Fitting a minibinder to the strand edge of an HNH endonuclease motif protein

How can a small protein grip a surface that mixes exposed backbone, small hydrophobic patches and charged side chains? Polar groups give up water when they are covered and need new partners, while nonpolar groups need a close fit. That is the problem at this site on an HNH endonuclease signature motif containing protein from Mycobacteriales. All structures and outcomes here come from a structural model, so they are plausible predictions that no experiment has checked.

Target sequence: MVGAVNEKECRRIVIERSEGYCERCGNGSMAVTMDHRKPRSQLGKWEPANISALCGHGTIGCHSWKEHNPRDAAELGFRVWSYQDPREVPVFRRGVWVVLDNEGGFTLA

Starting binder, 67 residues: VIPYEPLDEAGSLFYVQLPDGLGVYVYLDRNRSLHVIVDSDDPTDEQMRQLNEFMREIRAEYRRRHA

The two are predicted to dock like this:
């Protein structure tokens, strides 16, 4: 990949990949937020493989679930630990295990 | 101010800045479902409350135009 995508381009890619639905539960009526699988505090970057669109935010929805249940989130791939590469960690996306790439795609894991 | 004209075309994406500064994208998917994506990874509770009001307003307006 030539260079890292910028934050705005990453958001656009993830919007298109998710089509505005939650990438865990598939909810399409609640607003989604962009969540870093590997947190920015642990050097997680704005790149499509590290971002999941989750419904809700810190107090509601799958975003809240991920924040309050980091061990469960890691088991389902929505939390990526600092030593892992998001492009290599499968995520249980809408009932299917996939590996995300940095171009807006994913493959069955 | 809500720019409702893009809501007539499937695949449309437009950006709105809410009164407290929160940016959101509004996406009309190919199944004519309306989605809101927050342009922040750490919105405040007040920003989320205003977003919920926005969601109700834009969905109601969409239904009224396309009922």
């Amino acid at each position: 990949m030539v260079g890292a995508v910028n934050e705005k381009e990453c958001r656009r890619i993830v919007i298109e990949r998710s089509e505005g639905y939650c990438e865990r539960c598939g909810n399409g009526s609640m607003a989604v937020t962009m969540d870093h699988r590997k947190p920015r505090s642990q050097l997680g970057k704005w790149e499509p493989a590290n971002i999941s669109a989750l419904c809700g935010h810190g107090t509601i929805g799958c975003h809240s679930w991920k924040e309050h249940n980091p061990r469960d989130a890691a088991e389902l791939g929505f939390r990526v630990w600092s030593y892992q590469d998001p492009r290599e960690v499968p995520v249980f996306r809408r009932g299917v295990w996939v590996v995300l790439d940095n171009e807006g795609g994913f493959t069955l894991a | 101010v809500i720019p409702y004209e893009p809501l007539d075309e499937a695949g449309s994406l437009f950006y709105v800045q809410l009164p407290d500064g929160l940016g959101v994208y509004v996406y009309l998917d190919r199944n004519r479902s309306l989605h809101v994506i927050v342009d922040s990874d750490d919105p405040t509770d007040e920003q989320m409350r205003q977003l919920n009001e926005f969601m109700r307003e834009i969905r109601a307006e969409y239904r009224r135009r396309h009922a």

The binder's third strand pairs with a target strand, with binder V36 and V38 making backbone hydrogen bonds to target V32. Its second strand lies against target I15, E19 and Y21, and its helix meets target S29, A31 and H57. Each variant is compared with the parent, meaning the best design so far.

What does Y25L do in the binder's second strand? Predicted affinity falls, and the parent stays. Binder Y25 rests against target I15, whereas the leucine variant cannot be placed reliably. Leucine is also hydrophobic, so the loss may reflect a need for the reach and flat face of an aromatic ring.

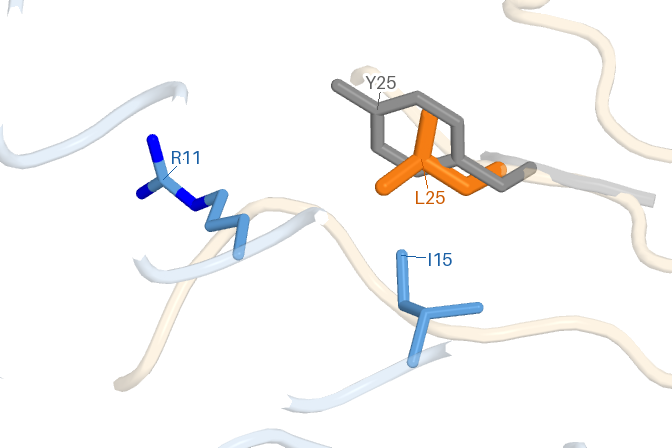
Y25L near target R11 and I15, with the old side chain gray, the new one orange and target residues blue. In every panel, a dashed line is a polar contact in that particular model; the text follows the consensus of the predictions, so the two can differ.

How does the binder's helix respond to M55P? Predicted affinity is about the same, and the change is not kept. Proline gives up the methionine's contact with target A31, while binder M48 gains contacts with target T33 and G56. Proline usually strains a helix, but these gains may offset the cost.

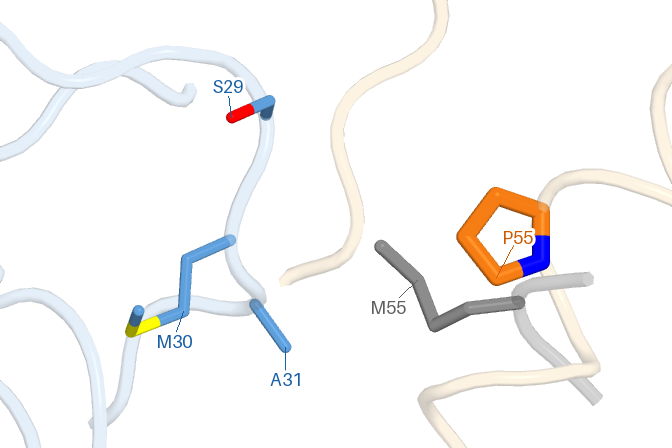
M55P beside target S29, M30 and A31.

What about M55F at the same position? Predicted binding again holds level, so methionine stays. The ring spreads across target S29, M30 and A31, and the backbone of binder P43 gains a hydrogen bond to target H57, but binder H35 loses its bond to target G28. Since neither less nor more contact shifts the outcome, position 55 appears tolerant.

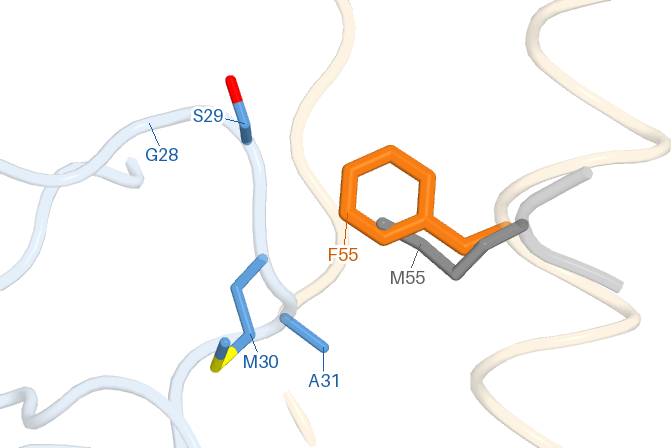
M55F with target G28, S29, M30 and A31.

What follows from H35M in the third strand? This change is predicted to diminish binding and is dropped. The histidine sits against target G20, Y21 and G28 and hydrogen bonds to the backbone of both glycines. The variant has no dependable modelled position, but methionine cannot donate such bonds, which is a likely reason for the loss.

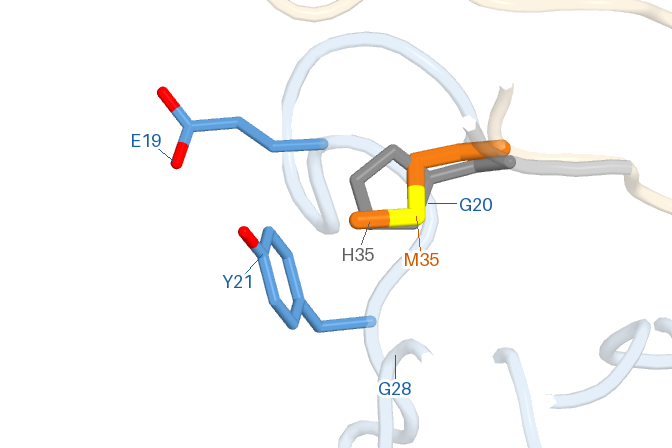
H35M among target E19, G20, Y21 and G28.

Does I37V, further along that strand, make a difference? Predicted affinity hardly moves, and isoleucine is retained. Binder I37 lies against target I15 and V32. Valine is one carbon smaller but keeps the branched shape that suits a strand. Its placement is uncertain, however, so those contacts may or may not survive.

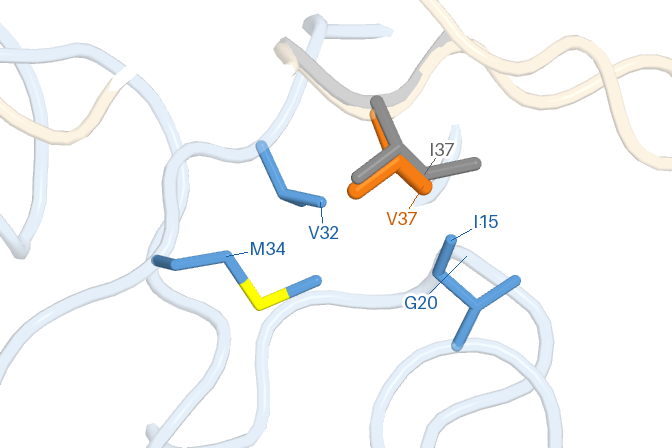
I37V near target I15, G20, V32 and M34.

What happens with V36M/I37Q/P43H, spanning the third strand and the next loop? Predicted affinity falls, and none is kept. In the parent, V36 touches target A31, I37 touches target I15 and V32, and P43 touches target H57. The variant finds no clear binding arrangement. A polar glutamine on a hydrophobic patch is a plausible cause, as is losing two strand-favoring residues, but the effects cannot be separated.

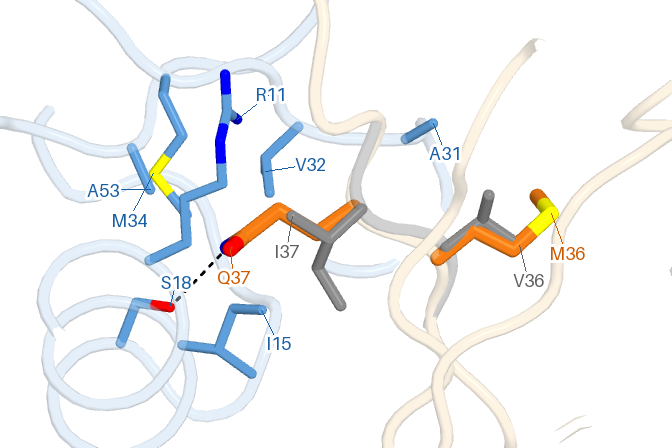
I37Q and V36M with target residues including I15, A31, V32 and M34.

How does Y25F/D41E/M48H fare? Predicted affinity rises, and this variant becomes the parent. In the second strand, F25 touches target R11 and M34 as well as I15. In the loop, E41 keeps the aspartate's salt bridge to target R40, adds packing and a hydrogen bond with target H36, and bonds through its backbone to target H63. In the helix, H48 keeps the methionine's contact with target H57 and adds target M30 and G56. The bond to the backbone of target G28 passes from binder H35 to R59. The broader interface probably helps, though no single change can take the credit.

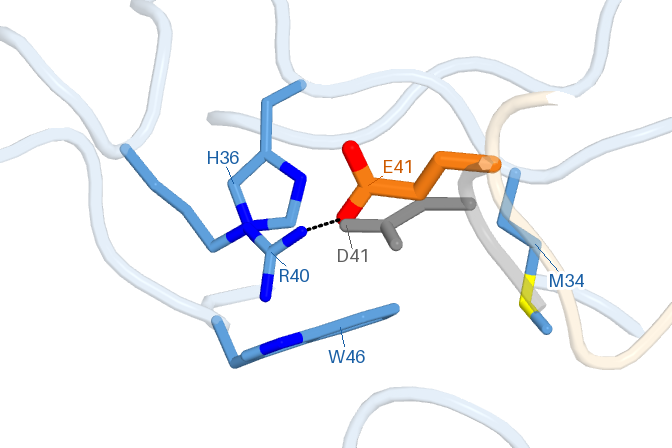
D41E with target M34, H36, R40 and W46.

What is the effect of H35Y on this parent? Predicted affinity falls sharply, so histidine stays. Binder H35 now nestles against target E19, G20 and Y21, bonding to the backbone of the first two. The tyrosine variant cannot be positioned with confidence. Tyrosine can donate a hydrogen bond, but its hydroxyl lies much further out, suggesting that this loop needs a compact donor.

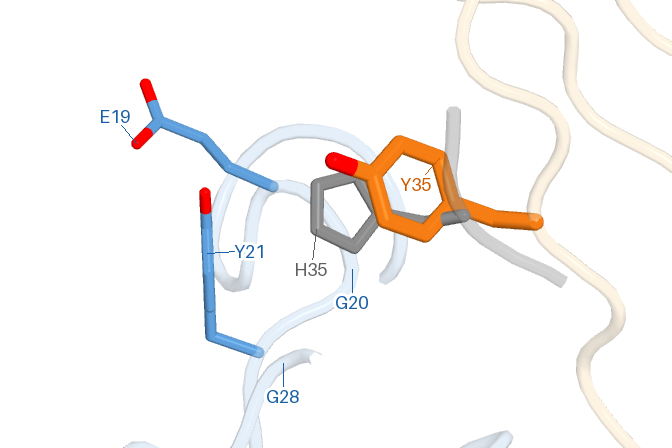
H35Y beside target E19, G20, Y21 and G28.

Where does Y27V, in the second strand, lead? It is predicted to diminish binding and is set aside. Tyrosine covers target I15, E16 and E19, while valine only grazes I15 and E19. Binder H35 also trades its bonds to target E19 and G20 for one to G28, and binder F25 leaves target M34. The large ring may both cover the target helix and steady neighboring contacts.

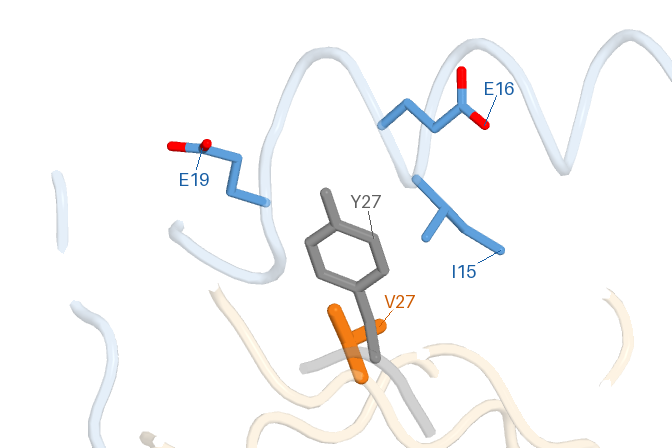
Y27V facing target I15, E16 and E19.

What comes of D39E, just past the third strand? The change is predicted to boost binding and is carried forward. Aspartate forms a salt bridge with target R11, whereas glutamate bonds to R11 through its own backbone. Elsewhere, binder E41 gains contact with target W46, and binder H48 bonds to the backbone of target A31, although binder D8 comes near the like-charged target E16. The benefit may come from a small resettling of the interface.

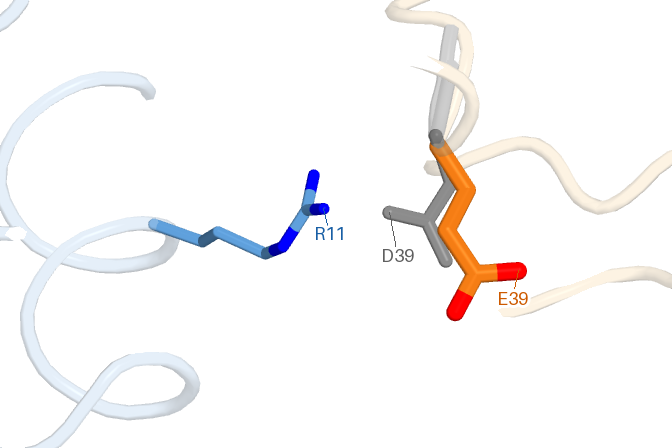
D39E next to target R11.

And D42H, in the same loop? Predicted affinity rises, giving a new parent. Aspartate both touches and hydrogen bonds to target H57, while histidine keeps only the touch. The contacts do not explain the gain, though removing a charge from a very acidic binder loop could play a part.

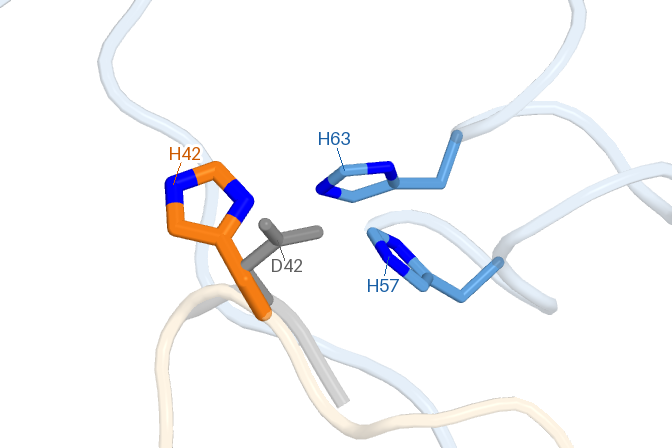
D42H with target H57 and H63.

Does F14I, in the first strand, matter? It is predicted to boost binding and joins the parent. Neither side chain has a lasting contact with the target. Around target H57, binder H48 gains packing, while binder H42 loses its contact and P43 its backbone hydrogen bond. The effect is presumably indirect, perhaps through the binder's own packing.

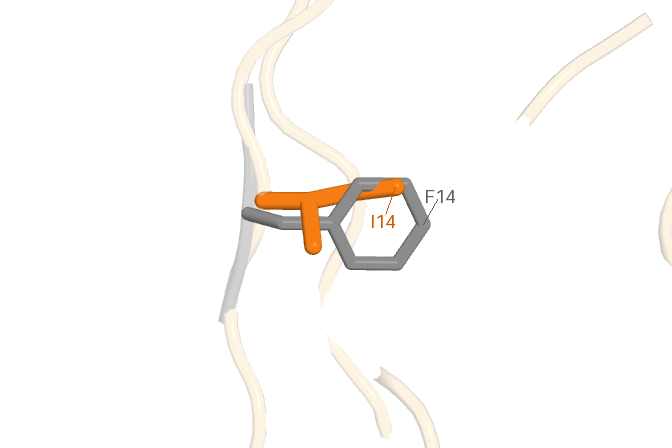
F14I, with no target residue close enough to be drawn.

What does D45A do near the start of the helix? Predicted affinity is essentially unchanged, and aspartate remains. Its hydrogen bond to the backbone of target G58 gives way to a faint brush of alanine against target H57 and T59. That bond seems to be worth little, possibly because water can replace it.

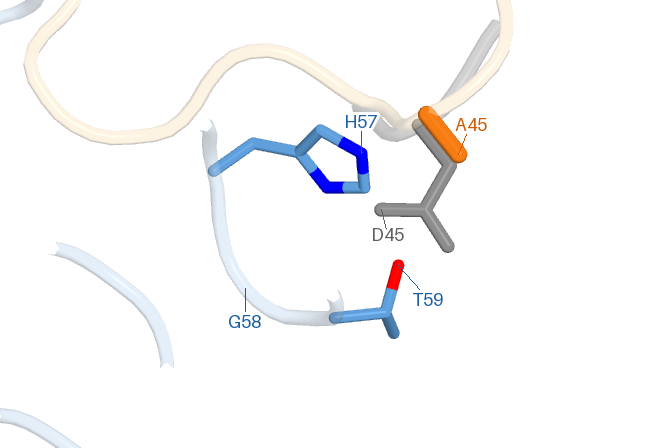
D45A near target H57, G58 and T59.

How does D8K, a charge reversal in a binder loop, turn out? Predicted binding stays much as it is, and the change is not adopted. Neither residue keeps a contact with the target here, so the earlier approach of binder D8 to target E16 probably carries little penalty.

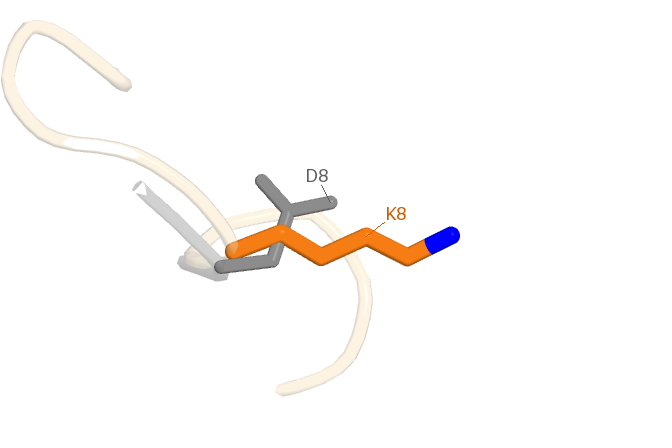
D8K, with no target residue within drawing range.

What about S40D, in the loop after the third strand? It leaves predicted affinity about level, so serine stays. Both side chains only skim target T33, and binder E41 loses its contact with target W46. The added charge finds no partner and apparently offers nothing.

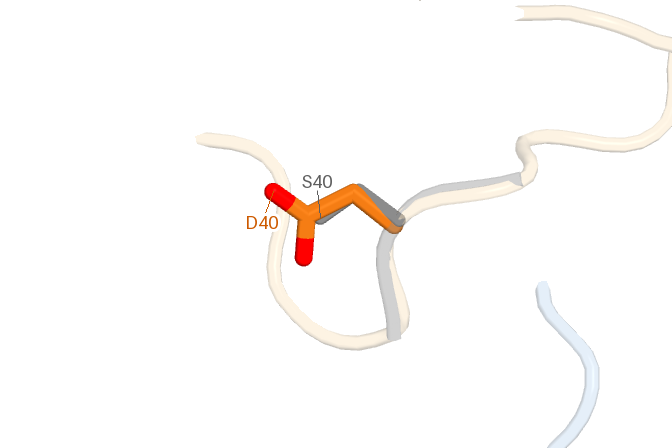
S40D, shown without target residues because none is near enough.

What results from P6A/F25Y/D45A? There is no clear shift in predicted affinity, and the parent stands. Binder position 6, in a loop, makes no stable target contact either way, and A45 again gives up the bond to target G58. Binder Y25 keeps the phenylalanine's contacts with target R11 and I15 and adds M34. Either ring seems acceptable, although effects within the trio could cancel.

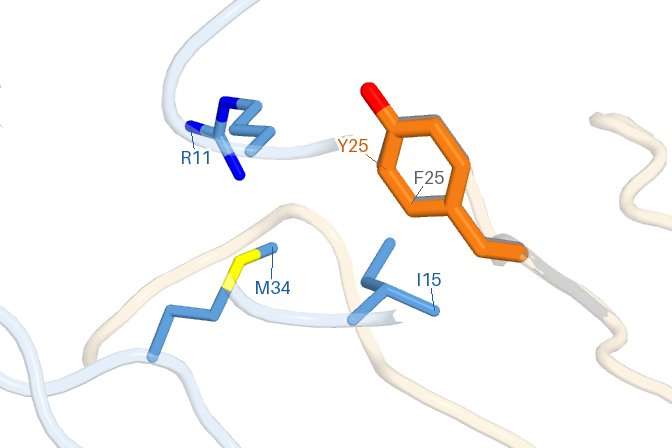
F25Y against target R11, I15 and M34.

How does V1Q, at the binder's amino terminus, play out? Predicted affinity falls steeply, and valine is kept. Neither residue holds a contact with the target, yet binder Y27 loses target E16, binder D29 loses target E19, and the backbone of binder R30 loses its bond to E19. Valine may help support this part of the fold, but the contacts do not show how.

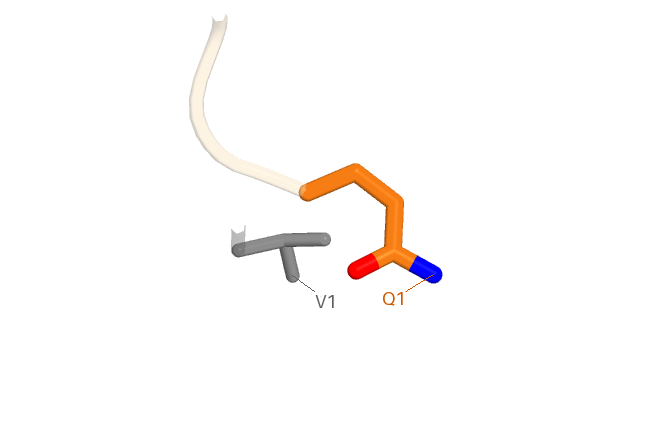
V1Q, with no target residue near enough to appear.

What happens with R30M, in the loop between the second and third strands? Predicted binding is little altered, and arginine stays. Methionine still leans on target E19 but loses the salt bridge and backbone hydrogen bond to it. Exposed charge pairs often gain little over their interactions with water, which may apply here.

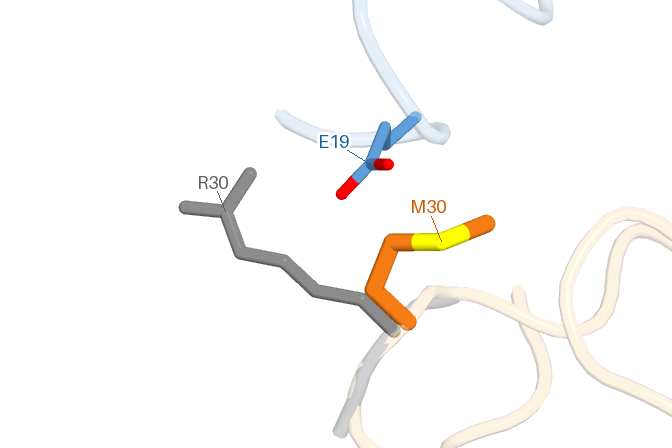
R30M beside target E19.

What does H35I/I37L/D45M do across the third strand and helix? It is predicted to diminish binding greatly and is discarded. In the parent, H35 bonds to the backbone of target G20, I37 fits among target I15, G20, V32 and M34, and D45 bonds to target G58. No reliable arrangement emerges for the variant. The earlier single changes make loss of the histidine the leading suspect, but the other two may contribute.

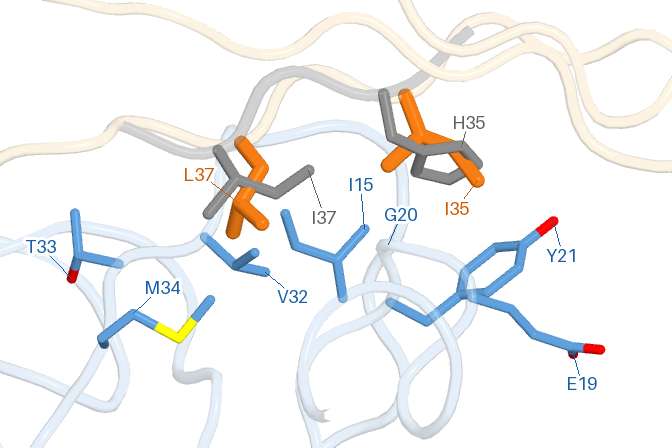
I37L and H35I with target residues including I15, G20, Y21, V32 and M34.

The best design overall carries F14I/Y25F/D39E/D41E/D42H/M48H. Its predicted affinity is far above that of the starting binder, and its interface is modelled with confidence.

Final sequence: VIPYEPLDEAGSLIYVQLPDGLGVFVYLDRNRSLHVIVESEHPTDEQHRQLNEFMREIRAEYRRRHA

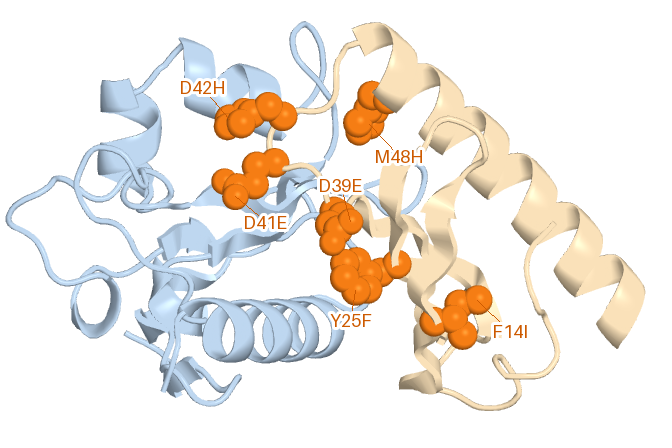
The final complex, with the target pale blue, the binder pale orange and side chains that differ from the start as orange spheres.

So what does this target want from a binder? The predictions favor a strand that pairs with target V32 through binder positions 36 and 38, with a branched hydrophobic residue at 37 facing target I15. They favor histidine at binder position 35, bonding to the backbone around target G20, and aromatic rings at 25 and 27 over the target helix. Glutamate at binder position 39 and histidine at 42 are each favored over aspartate, while glutamate at 41, reaching target H36 and R40, and histidine at 48, near target G56 and H57, are supported only as part of a combined change.

Away from the interface, the predictions prefer valine at binder position 1 and isoleucine at 14, and they are indifferent to the replacements tried at 8, 30, 40 and 55, and to alanine at 45. They argue against replacing binder H35, shrinking either aromatic ring to an aliphatic side chain, remodelling several third-strand residues at once, or assuming that a residue with no target contact is free to change.